Engineer: The target is PNPL.19 from Nocardiopsis: MNSTVITSFGYRHPGGIPTNADLVVDLRHRLYNPPEDPKVRAAMVAATGLEEHVRAYVLATDGADEVISEILAAMDTLRAQKGRPLRVAIGCQGGRHRSVVIAAEVASATGATVVHRDVTLPVIR

The starting nanobody, numbered sequentially like the target, is: EVQLVESGGGLVQTGDSLRLSCAASGSTSGIYIMAWFRQAPGKQRELVARVFSSGSTVYADFAKVRFTISRDTAKQTVYLQMSSLRPEDTAVYYCAVLARSRRYWGQGTQVTVSS

Structure prediction before any mutation:
């Protein structure tokens, strides 16, 4: 069992950056790709990154594979330096879409546990 | 190190189907994306489809309806099922994997679609 934990969160939520993180990934300015169609955009806002169509949309965004590759490389470096399981925090603005999808992919790739801190909380402006 | 071997290409007629295969060997434990690209004569190499370690898939617009990417994780093999082939699908098809920040390419397999 890999005891590394990856936490998704939203910067707008009052909890802030998860404490004791060995690595904090800031996606607020990465993978920003709102749907142009207002109906599609509204449906996306109502959904979360736990749903397949949101996952597919985020992963199709230009740069998604680079973001994941960068996180995996950073985790490899830190694990070698520390010699123990890591705590990784991955954040976007609301903690409901981008960070949820990317954290799940990184966890799948590494066998880590994923925790989605803010995915079920109300949307914060 | 990862080695990639493509197979399944060939000469077919418009409307036919083909299934491409790509087997990965070597240090495969770090592979998180397997993908197909293609390159037509005189054109740049372009993405056809990706499959992530989670099973999630991404397709280029031209491929969304007619092509299906799938992965056999136990065999570390990626497939591309191509249907309703058109002459504009004629290209060398390349398997690619992304492992630990490194991208590896196969030698390619030729697909030729006659009118």
């Amino acid at each position: 069992m890999n005891s590394t934990v990856i936490t998704s969160f939203g910067y707008r939520h009052p909890g802030g950056i998860p404490t004791n993180a060995d690595l904090v990934v800031d996606l607020r300015h990465r993978l920003y790709n709102p749907p142009e169609d207002p109906k599609v955009r509204a449906a996306m806002v109502a959904a979360t990154g736990l749903e397949e169509h949101v996952r597919a949309y985020v992963l199709a965004t230009d740069g998604a594979d680079e973001v994941i590759s960068e996180i995996l490389a950073a985790m490899d470096t830190l694990r070698a330096q520390k010699g123990r399981p890591l705590r990784v925090a991955i954040g976007c603005q609301g903690g409901r879409h981008r960070s949820v999808v990317i954290a799940a992919e990184v966890a799948s790739a590494t066998g880590a546990t994923v925790v989605h801190r803010d995915v079920t909380l109300p949307v914060i402006r | 190190e990862v080695q990639l071997v493509e197979s399944g290409g060939g000469l077919v007629q418009t409307g036919d189907s083909l299934r491409l295969s790509c087997a990965a060997s070597g240090s495969t434990s770090g592979i998180y994306i397997m993908a197909w690209f293609r390159q037509a004569p005189g054109k740049q190499r372009e993405l056809v489809a990706r499959v992530f370690s989670s099973g999630s898939t991404v397709y280029a617009d031209f491929a969304k309806v007619r092509f299906t990417i799938s992965r056999d994780t136990a065999k570390q093999t990626v497939y591309l099922q191509m249907s309703s082939l058109r002459p504009e699908d004629t290209a060398v098809y390349y398997c690619a994997v992304l492992a630990r920040s490194r991208r590896y390419w196969g030698q390619g397999t030729q697909v030729t679609v006659s009118s």

Analyst: The structures are modeled, so every effect on binding is a prediction rather than a measurement.

Engineer: The first round is Val58Asn in the binder's CDR2, where valine rests against target Leu59 and Ala60. What happens?

Analyst: It ranks lower than the starting design, which remains the parent. The model finds no reliable pose, and a polar amide probably suits those nonpolar helix residues poorly.

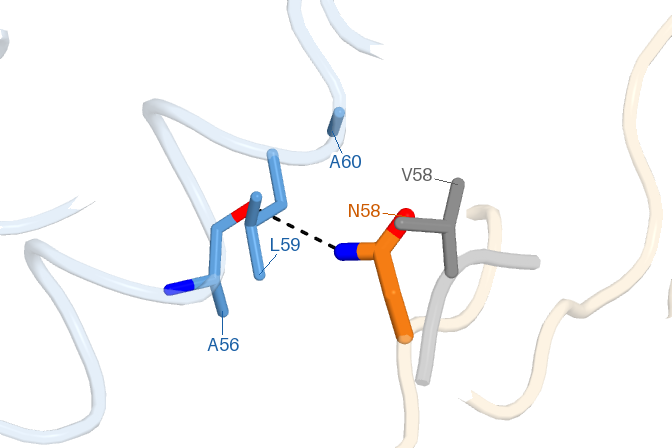
Val58Asn near target Ala56, Leu59 and Ala60, with the old side chain gray, the new one orange and target residues blue. Dashes in these pictures mark polar contacts in a single prediction; the discussion ignores those that don't recur across predictions.

Engineer: What about Val58Pro, against the same two residues?

Analyst: It is predicted to be deleterious, and the placement is uncertain. Proline is nonpolar, but it removes a backbone NH and may distort the strand.

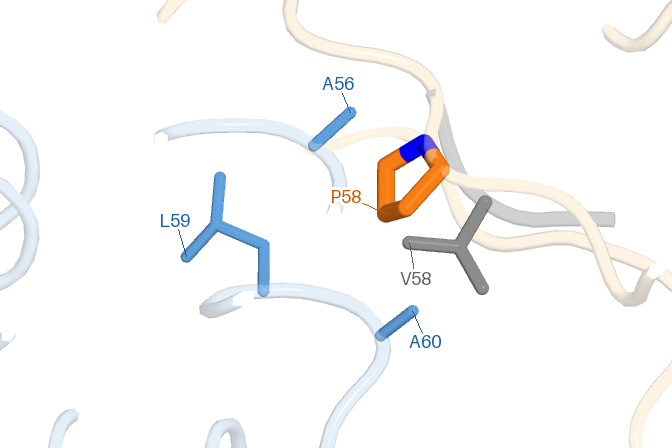
Val58Pro beside target Ala56, Leu59 and Ala60.

Engineer: Binder Ser53, also in CDR2, only grazes target Ser108 and Ala109. How does Ser53Thr fare?

Analyst: It ranks about level, so the parent stays. Threonine just brushes Ser108, suggesting that an extra methyl adds little reach.

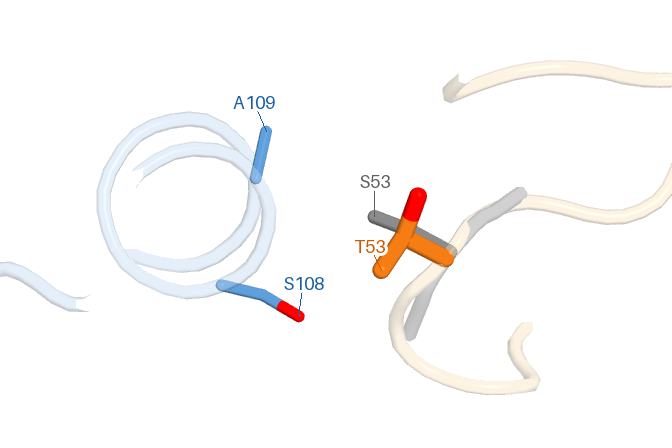
Ser53Thr with target Ser108 and Ala109.

Engineer: And Val58Ala, back at the contact with target Leu59 and Ala60?

Analyst: It is expected to hurt. No dependable pose emerges, perhaps because alanine is too short to fill valine's space.

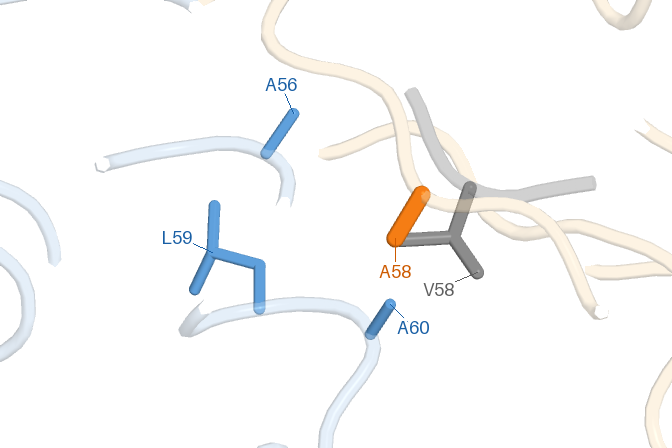
Val58Ala near target Ala56, Leu59 and Ala60.

Engineer: Next is Tyr32Phe + Ser54Pro. Binder Tyr32, in CDR1, lies against target Ile68, Leu72 and Ala109, while CDR2's Ser54 hydrogen-bonds to target Glu105.

Analyst: The pair is less likely to bind, by the model, and has no settled pose. Proline cannot donate serine's hydrogen bond, but the two mutations' effects cannot be separated.

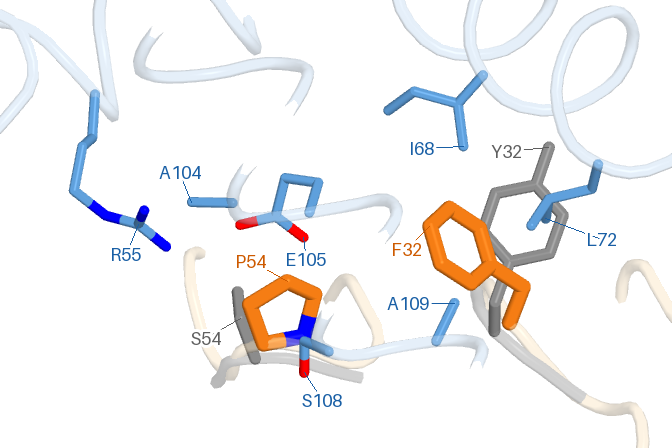
Tyr32Phe + Ser54Pro laid onto the parent's pose, near target Ile68, Leu72, Glu105 and Ala109.

Engineer: In CDR3, binder Ser101 hydrogen-bonds to target Ser69. What does Ser101Asp do?

Analyst: It is predicted to be neutral and is not kept. Aspartate makes no lasting target contact, so the serine's bond probably contributes little.

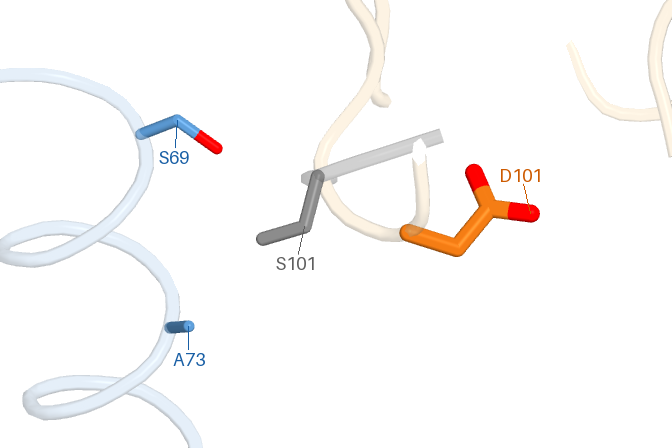
Ser101Asp with target Ser69 and Ala73.

Engineer: How about Tyr32Lys, replacing the ring on target Ile68, Leu72 and Ala109?

Analyst: It is predicted to bind more weakly, with no trustworthy pose. A long, charged side chain plausibly fits badly on that hydrophobic patch.

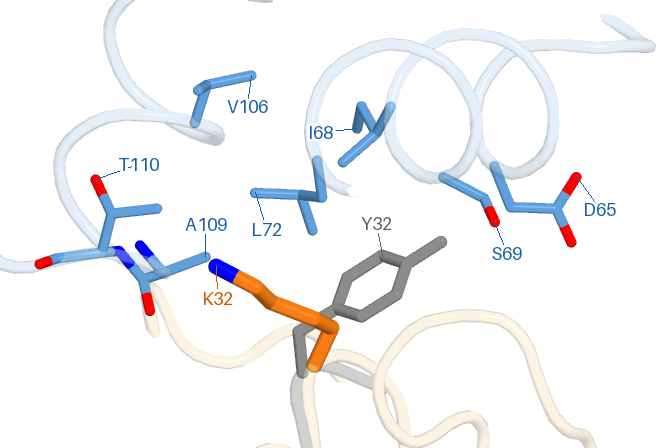
Tyr32Lys laid onto the parent's pose, near target Ile68, Leu72 and Ala109.

Engineer: Then Ser54Tyr + Arg100Asp? Binder Ser54 bonds to target Glu105, and CDR3's Arg100 forms a salt bridge with target Asp76.

Analyst: That ranks lower, and the model cannot place it confidently. Tyrosine may crowd the site, or aspartate may repel Asp76; either could be responsible.

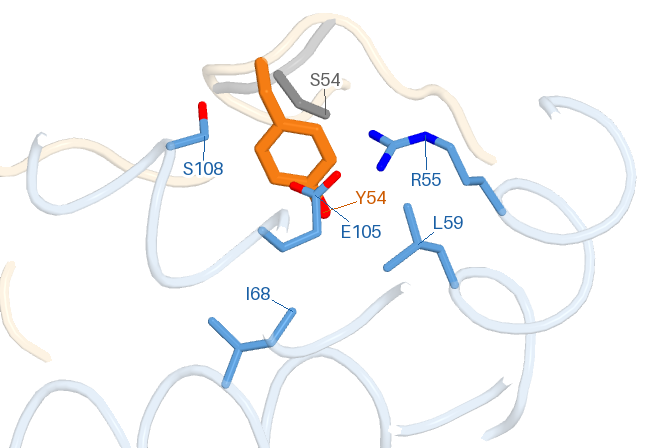
Ser54Tyr laid onto the parent's pose, near target Arg55, Glu105 and Ser108.

Engineer: What of Tyr32Ser + Leu98Ile? The tyrosine covers the target's hydrophobic patch, and CDR3's Leu98 sits against target Asp65 and Ser69.

Analyst: The ranking hardly moves, and the parent stands. Binder Ser32 skims Leu72 and Ala109, while Ile98 packs only against Asp65. The ring seems dispensable, though the mutations could offset each other.

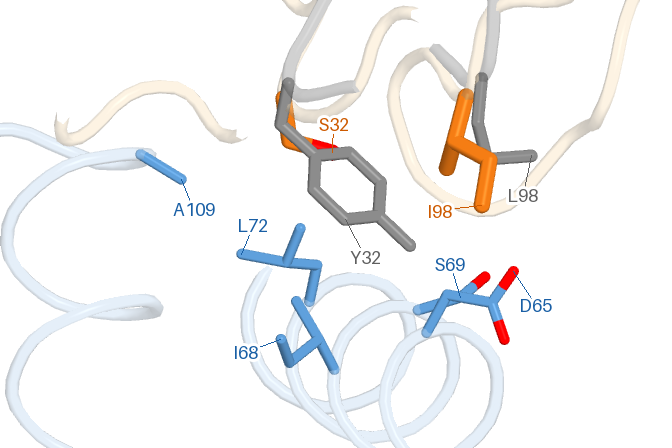
Tyr32Ser + Leu98Ile with target Asp65, Ile68, Ser69, Leu72 and Ala109.

Engineer: Binder Arg50, in CDR2, forms a salt bridge with target Asp65. What about Arg50Pro?

Analyst: It is predicted to be deleterious, leaving the pose unresolved. Proline gives up the charge pairing and may also disrupt the strand.

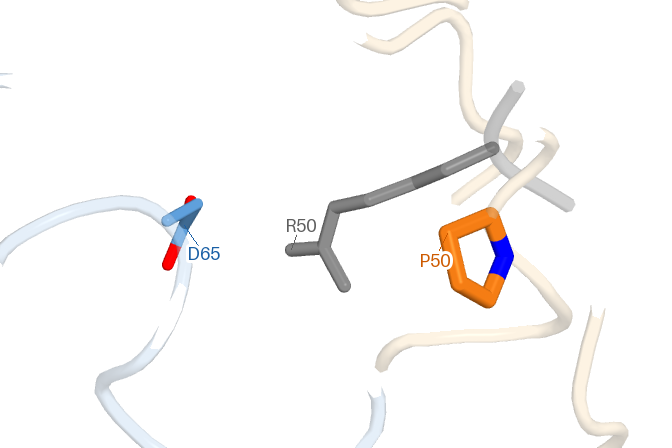
Arg50Pro beside target Asp65.

Engineer: And Ser53His, where the serine scarcely reaches target Ser108 and Ala109?

Analyst: It is predicted to bind more tightly and becomes the parent. Histidine hydrogen-bonds to both the side chain and backbone of Ser108 and packs against Ala109. Its polar ring apparently spans a gap that serine and threonine leave open.

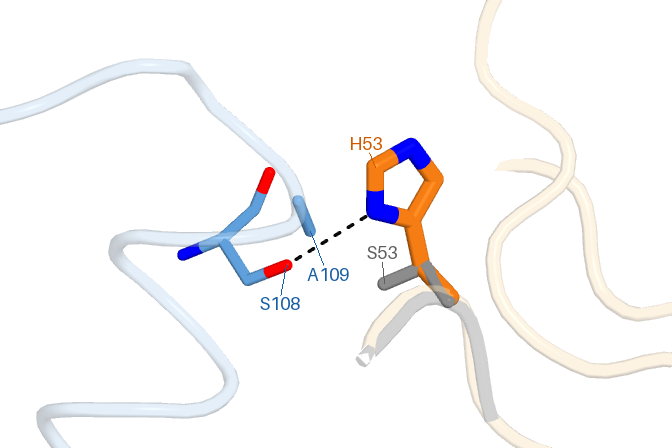
Ser53His with target Ser108 and Ala109.

Engineer: Next comes His53Asn + Val58Leu, changing that histidine on target Ser108 and Ala109 and the valine on target Leu59 and Ala60.

Analyst: It ranks below the parent. Binder Asn53 only grazes Ala109, and Leu58 shifts to target Ala56 and Leu59. Binder Arg50 and Ser54 gain packing on target Asp65 and Ser108, respectively, but Ser54 loses its bond to target Glu105 and Arg100 its bridge to target Asp76. Losing histidine's bonds may matter, though leucine could also contribute.

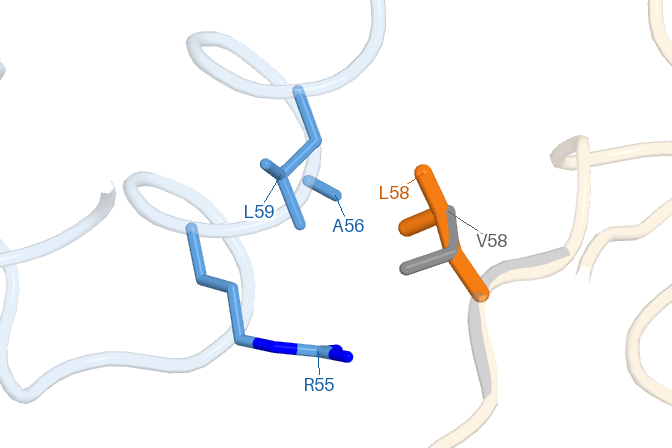
Val58Leu with target Arg55, Ala56 and Leu59, the old binder laid onto the new pose.

Engineer: Binder Phe52, in CDR2, leans on target Leu59. How does Phe52Gln do?

Analyst: It is less likely to bind, by the model, and no clear pose forms. A flexible amide probably cannot replace the ring's hydrophobic surface.

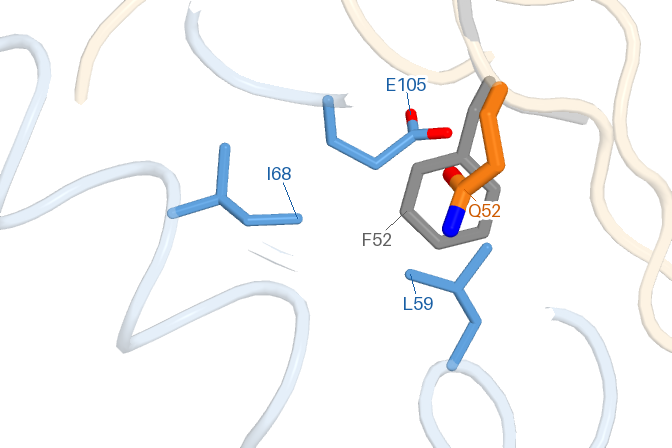
Phe52Gln near target Leu59, Ile68 and Glu105.

Engineer: What about Val58Leu alone, at target Leu59 and Ala60?

Analyst: It is expected to hurt, again without a reliable placement. Since asparagine, proline and alanine also rank lower, the site seems to favor valine's compact, branched shape.

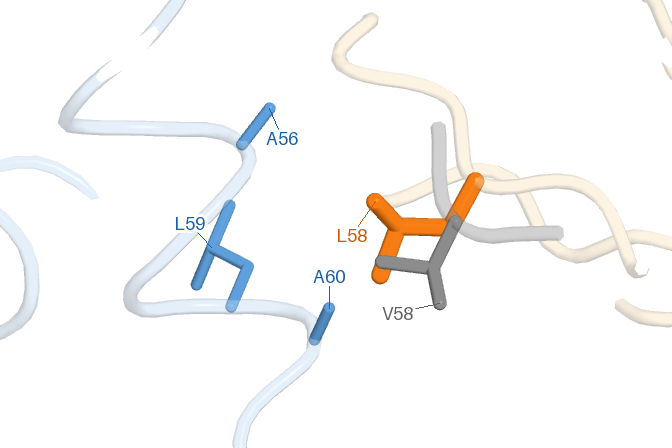
Val58Leu beside target Ala56, Leu59 and Ala60.

Engineer: In this parent, binder Tyr32 touches target Ile68, Leu72 and Ala109 and also hydrogen-bonds to target Glu105. What does Tyr32Met do?

Analyst: It ranks lower, and its pose is uncertain. Hydrophobic character alone appears insufficient, and a long, flexible chain may be awkward here.

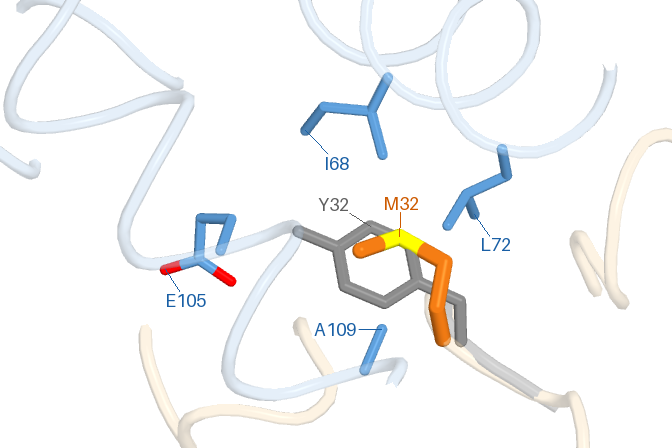
Tyr32Met with target Ile68, Leu72, Glu105 and Ala109.

Engineer: And Tyr32Ala, replacing the same tyrosine with the same contacts?

Analyst: It is predicted to bind much more tightly and is the new parent. Alanine only brushes target Leu72 and Ala109, but binder Phe52 gains packing on target Ile68, and His53 on target Ser108. Removing bulk may let CDR2 seat better, which lysine and methionine would not allow. Serine, also small, was neutral, but came with another mutation on an earlier parent.

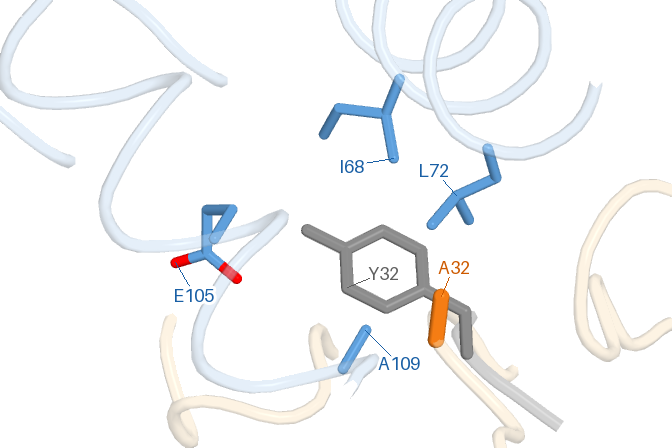
Tyr32Ala with target Ile68, Leu72, Glu105 and Ala109.

Engineer: Now Ile33Thr + Ser101Leu. CDR1's Ile33 packs against target Asp65, and binder Ser101 at this stage only skims target Ser69 and Ala73.

Analyst: The pair is predicted to be beneficial, and both carry forward. Thr33 stays against Asp65, while Leu101 packs on target Glu70 and Ala73. Binder Phe52 adds contact with Asp65 and Leu98 with target Glu66, though Arg100 stops packing on target Asp76. A more polar neighbor for Asp65 or leucine's reach could explain the gain.

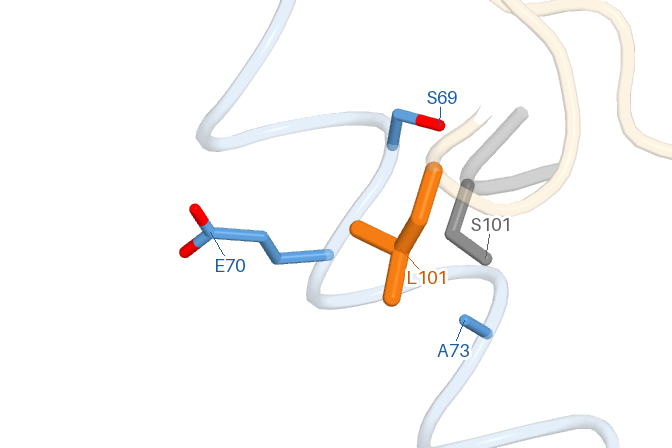
Ser101Leu with target Ser69, Glu70 and Ala73, the old binder laid onto the new pose.

Engineer: What about Ser56Asn + Leu101Thr? CDR2's Ser56 hydrogen-bonds to target Arg55, and binder Leu101 rests on target Glu70 and Ala73.

Analyst: This ranks higher and becomes the parent. Asn56 hydrogen-bonds to target Arg55 and Glu105 and packs against Arg55 and Leu59. Thr101 keeps the Glu70 contact and bonds through its backbone to target Ser69, while binder Arg100 loses its own backbone bond to Ser69 and its salt bridge with target Asp76. An amide can both donate and accept, which should suit the oppositely charged Arg55 and Glu105, but neither mutation is isolated.

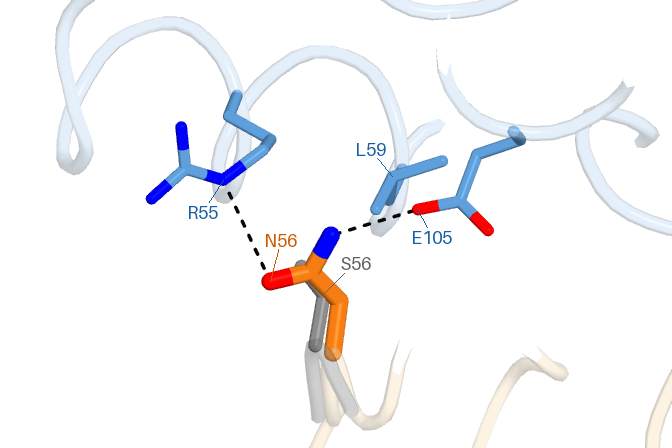
Ser56Asn with target Arg55, Leu59 and Glu105.

Engineer: And Asn56Gln + Leu98Asn? Binder Asn56 links target Arg55 and Glu105, while Leu98 lies on target Asp65, Glu66 and Ser69.

Analyst: It is predicted to bind more weakly, so the parent stays. Gln56 retains only packing on target Leu59, and Asn98 trades leucine's packing for a hydrogen bond to Asp65. Binder Arg100 gains contact with target Leu72, Ala73 and Asp76, but Ala32 and Thr101 lose their contacts with Ser69, and Thr33 leaves Asp65. Glutamine may be too long for asparagine's bonds, or leucine's bulk may be missed.

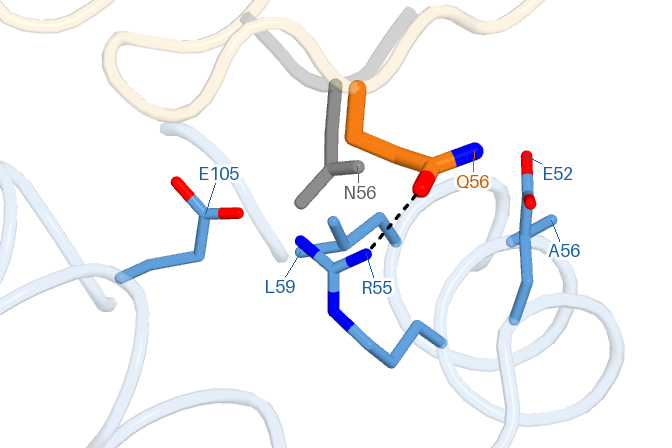
Asn56Gln with target Arg55, Leu59 and Glu105.

Engineer: Which design is best overall?

Analyst: The one carrying Tyr32Ala + Ile33Thr + Ser53His + Ser56Asn + Ser101Thr, which ranks far higher than the start and has a confidently modeled interface: EVQLVESGGGLVQTGDSLRLSCAASGSTSGIATMAWFRQAPGKQRELVARVFHSGNTVYADFAKVRFTISRDTAKQTVYLQMSSLRPEDTAVYYCAVLARTRRYWGQGTQVTVSS

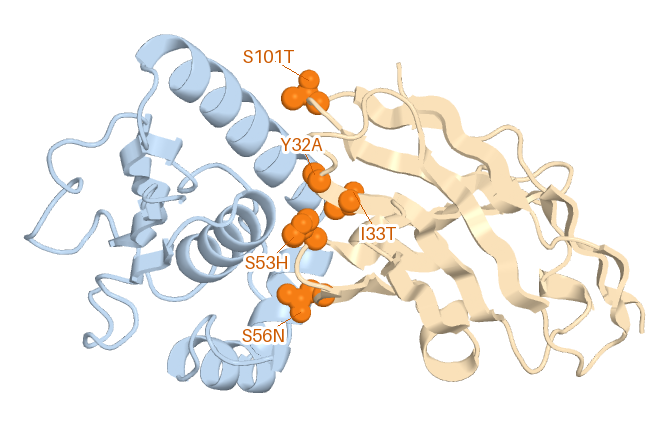
The final complex, with the target pale blue, the binder pale orange and side chains that differ from the start as orange spheres.

Engineer: What does this target want from a binder?

Analyst: The predictions favor a close fit of CDR2 against its helices. Binder Phe52 and Val58 supply hydrophobic packing around target Leu59, and His53 reaches target Ser108 and Ala109. Short polar side chains, Ser54 and Asn56, bond to target Glu105, with Asn56 also engaging Arg55. Binder Arg50 and Arg103 answer the negative charge of target Asp65, and Arg103 that of Glu66 too. Binder Thr33, Leu98 and Thr101 line the same helix, though their individual contributions are uncertain, and Arg100's salt bridge appears dispensable.

At binder position 32, the predictions favor little bulk, with alanine doing best. They disfavor lysine or methionine there, proline at 50, glutamine at 52, and every tested replacement for Val58.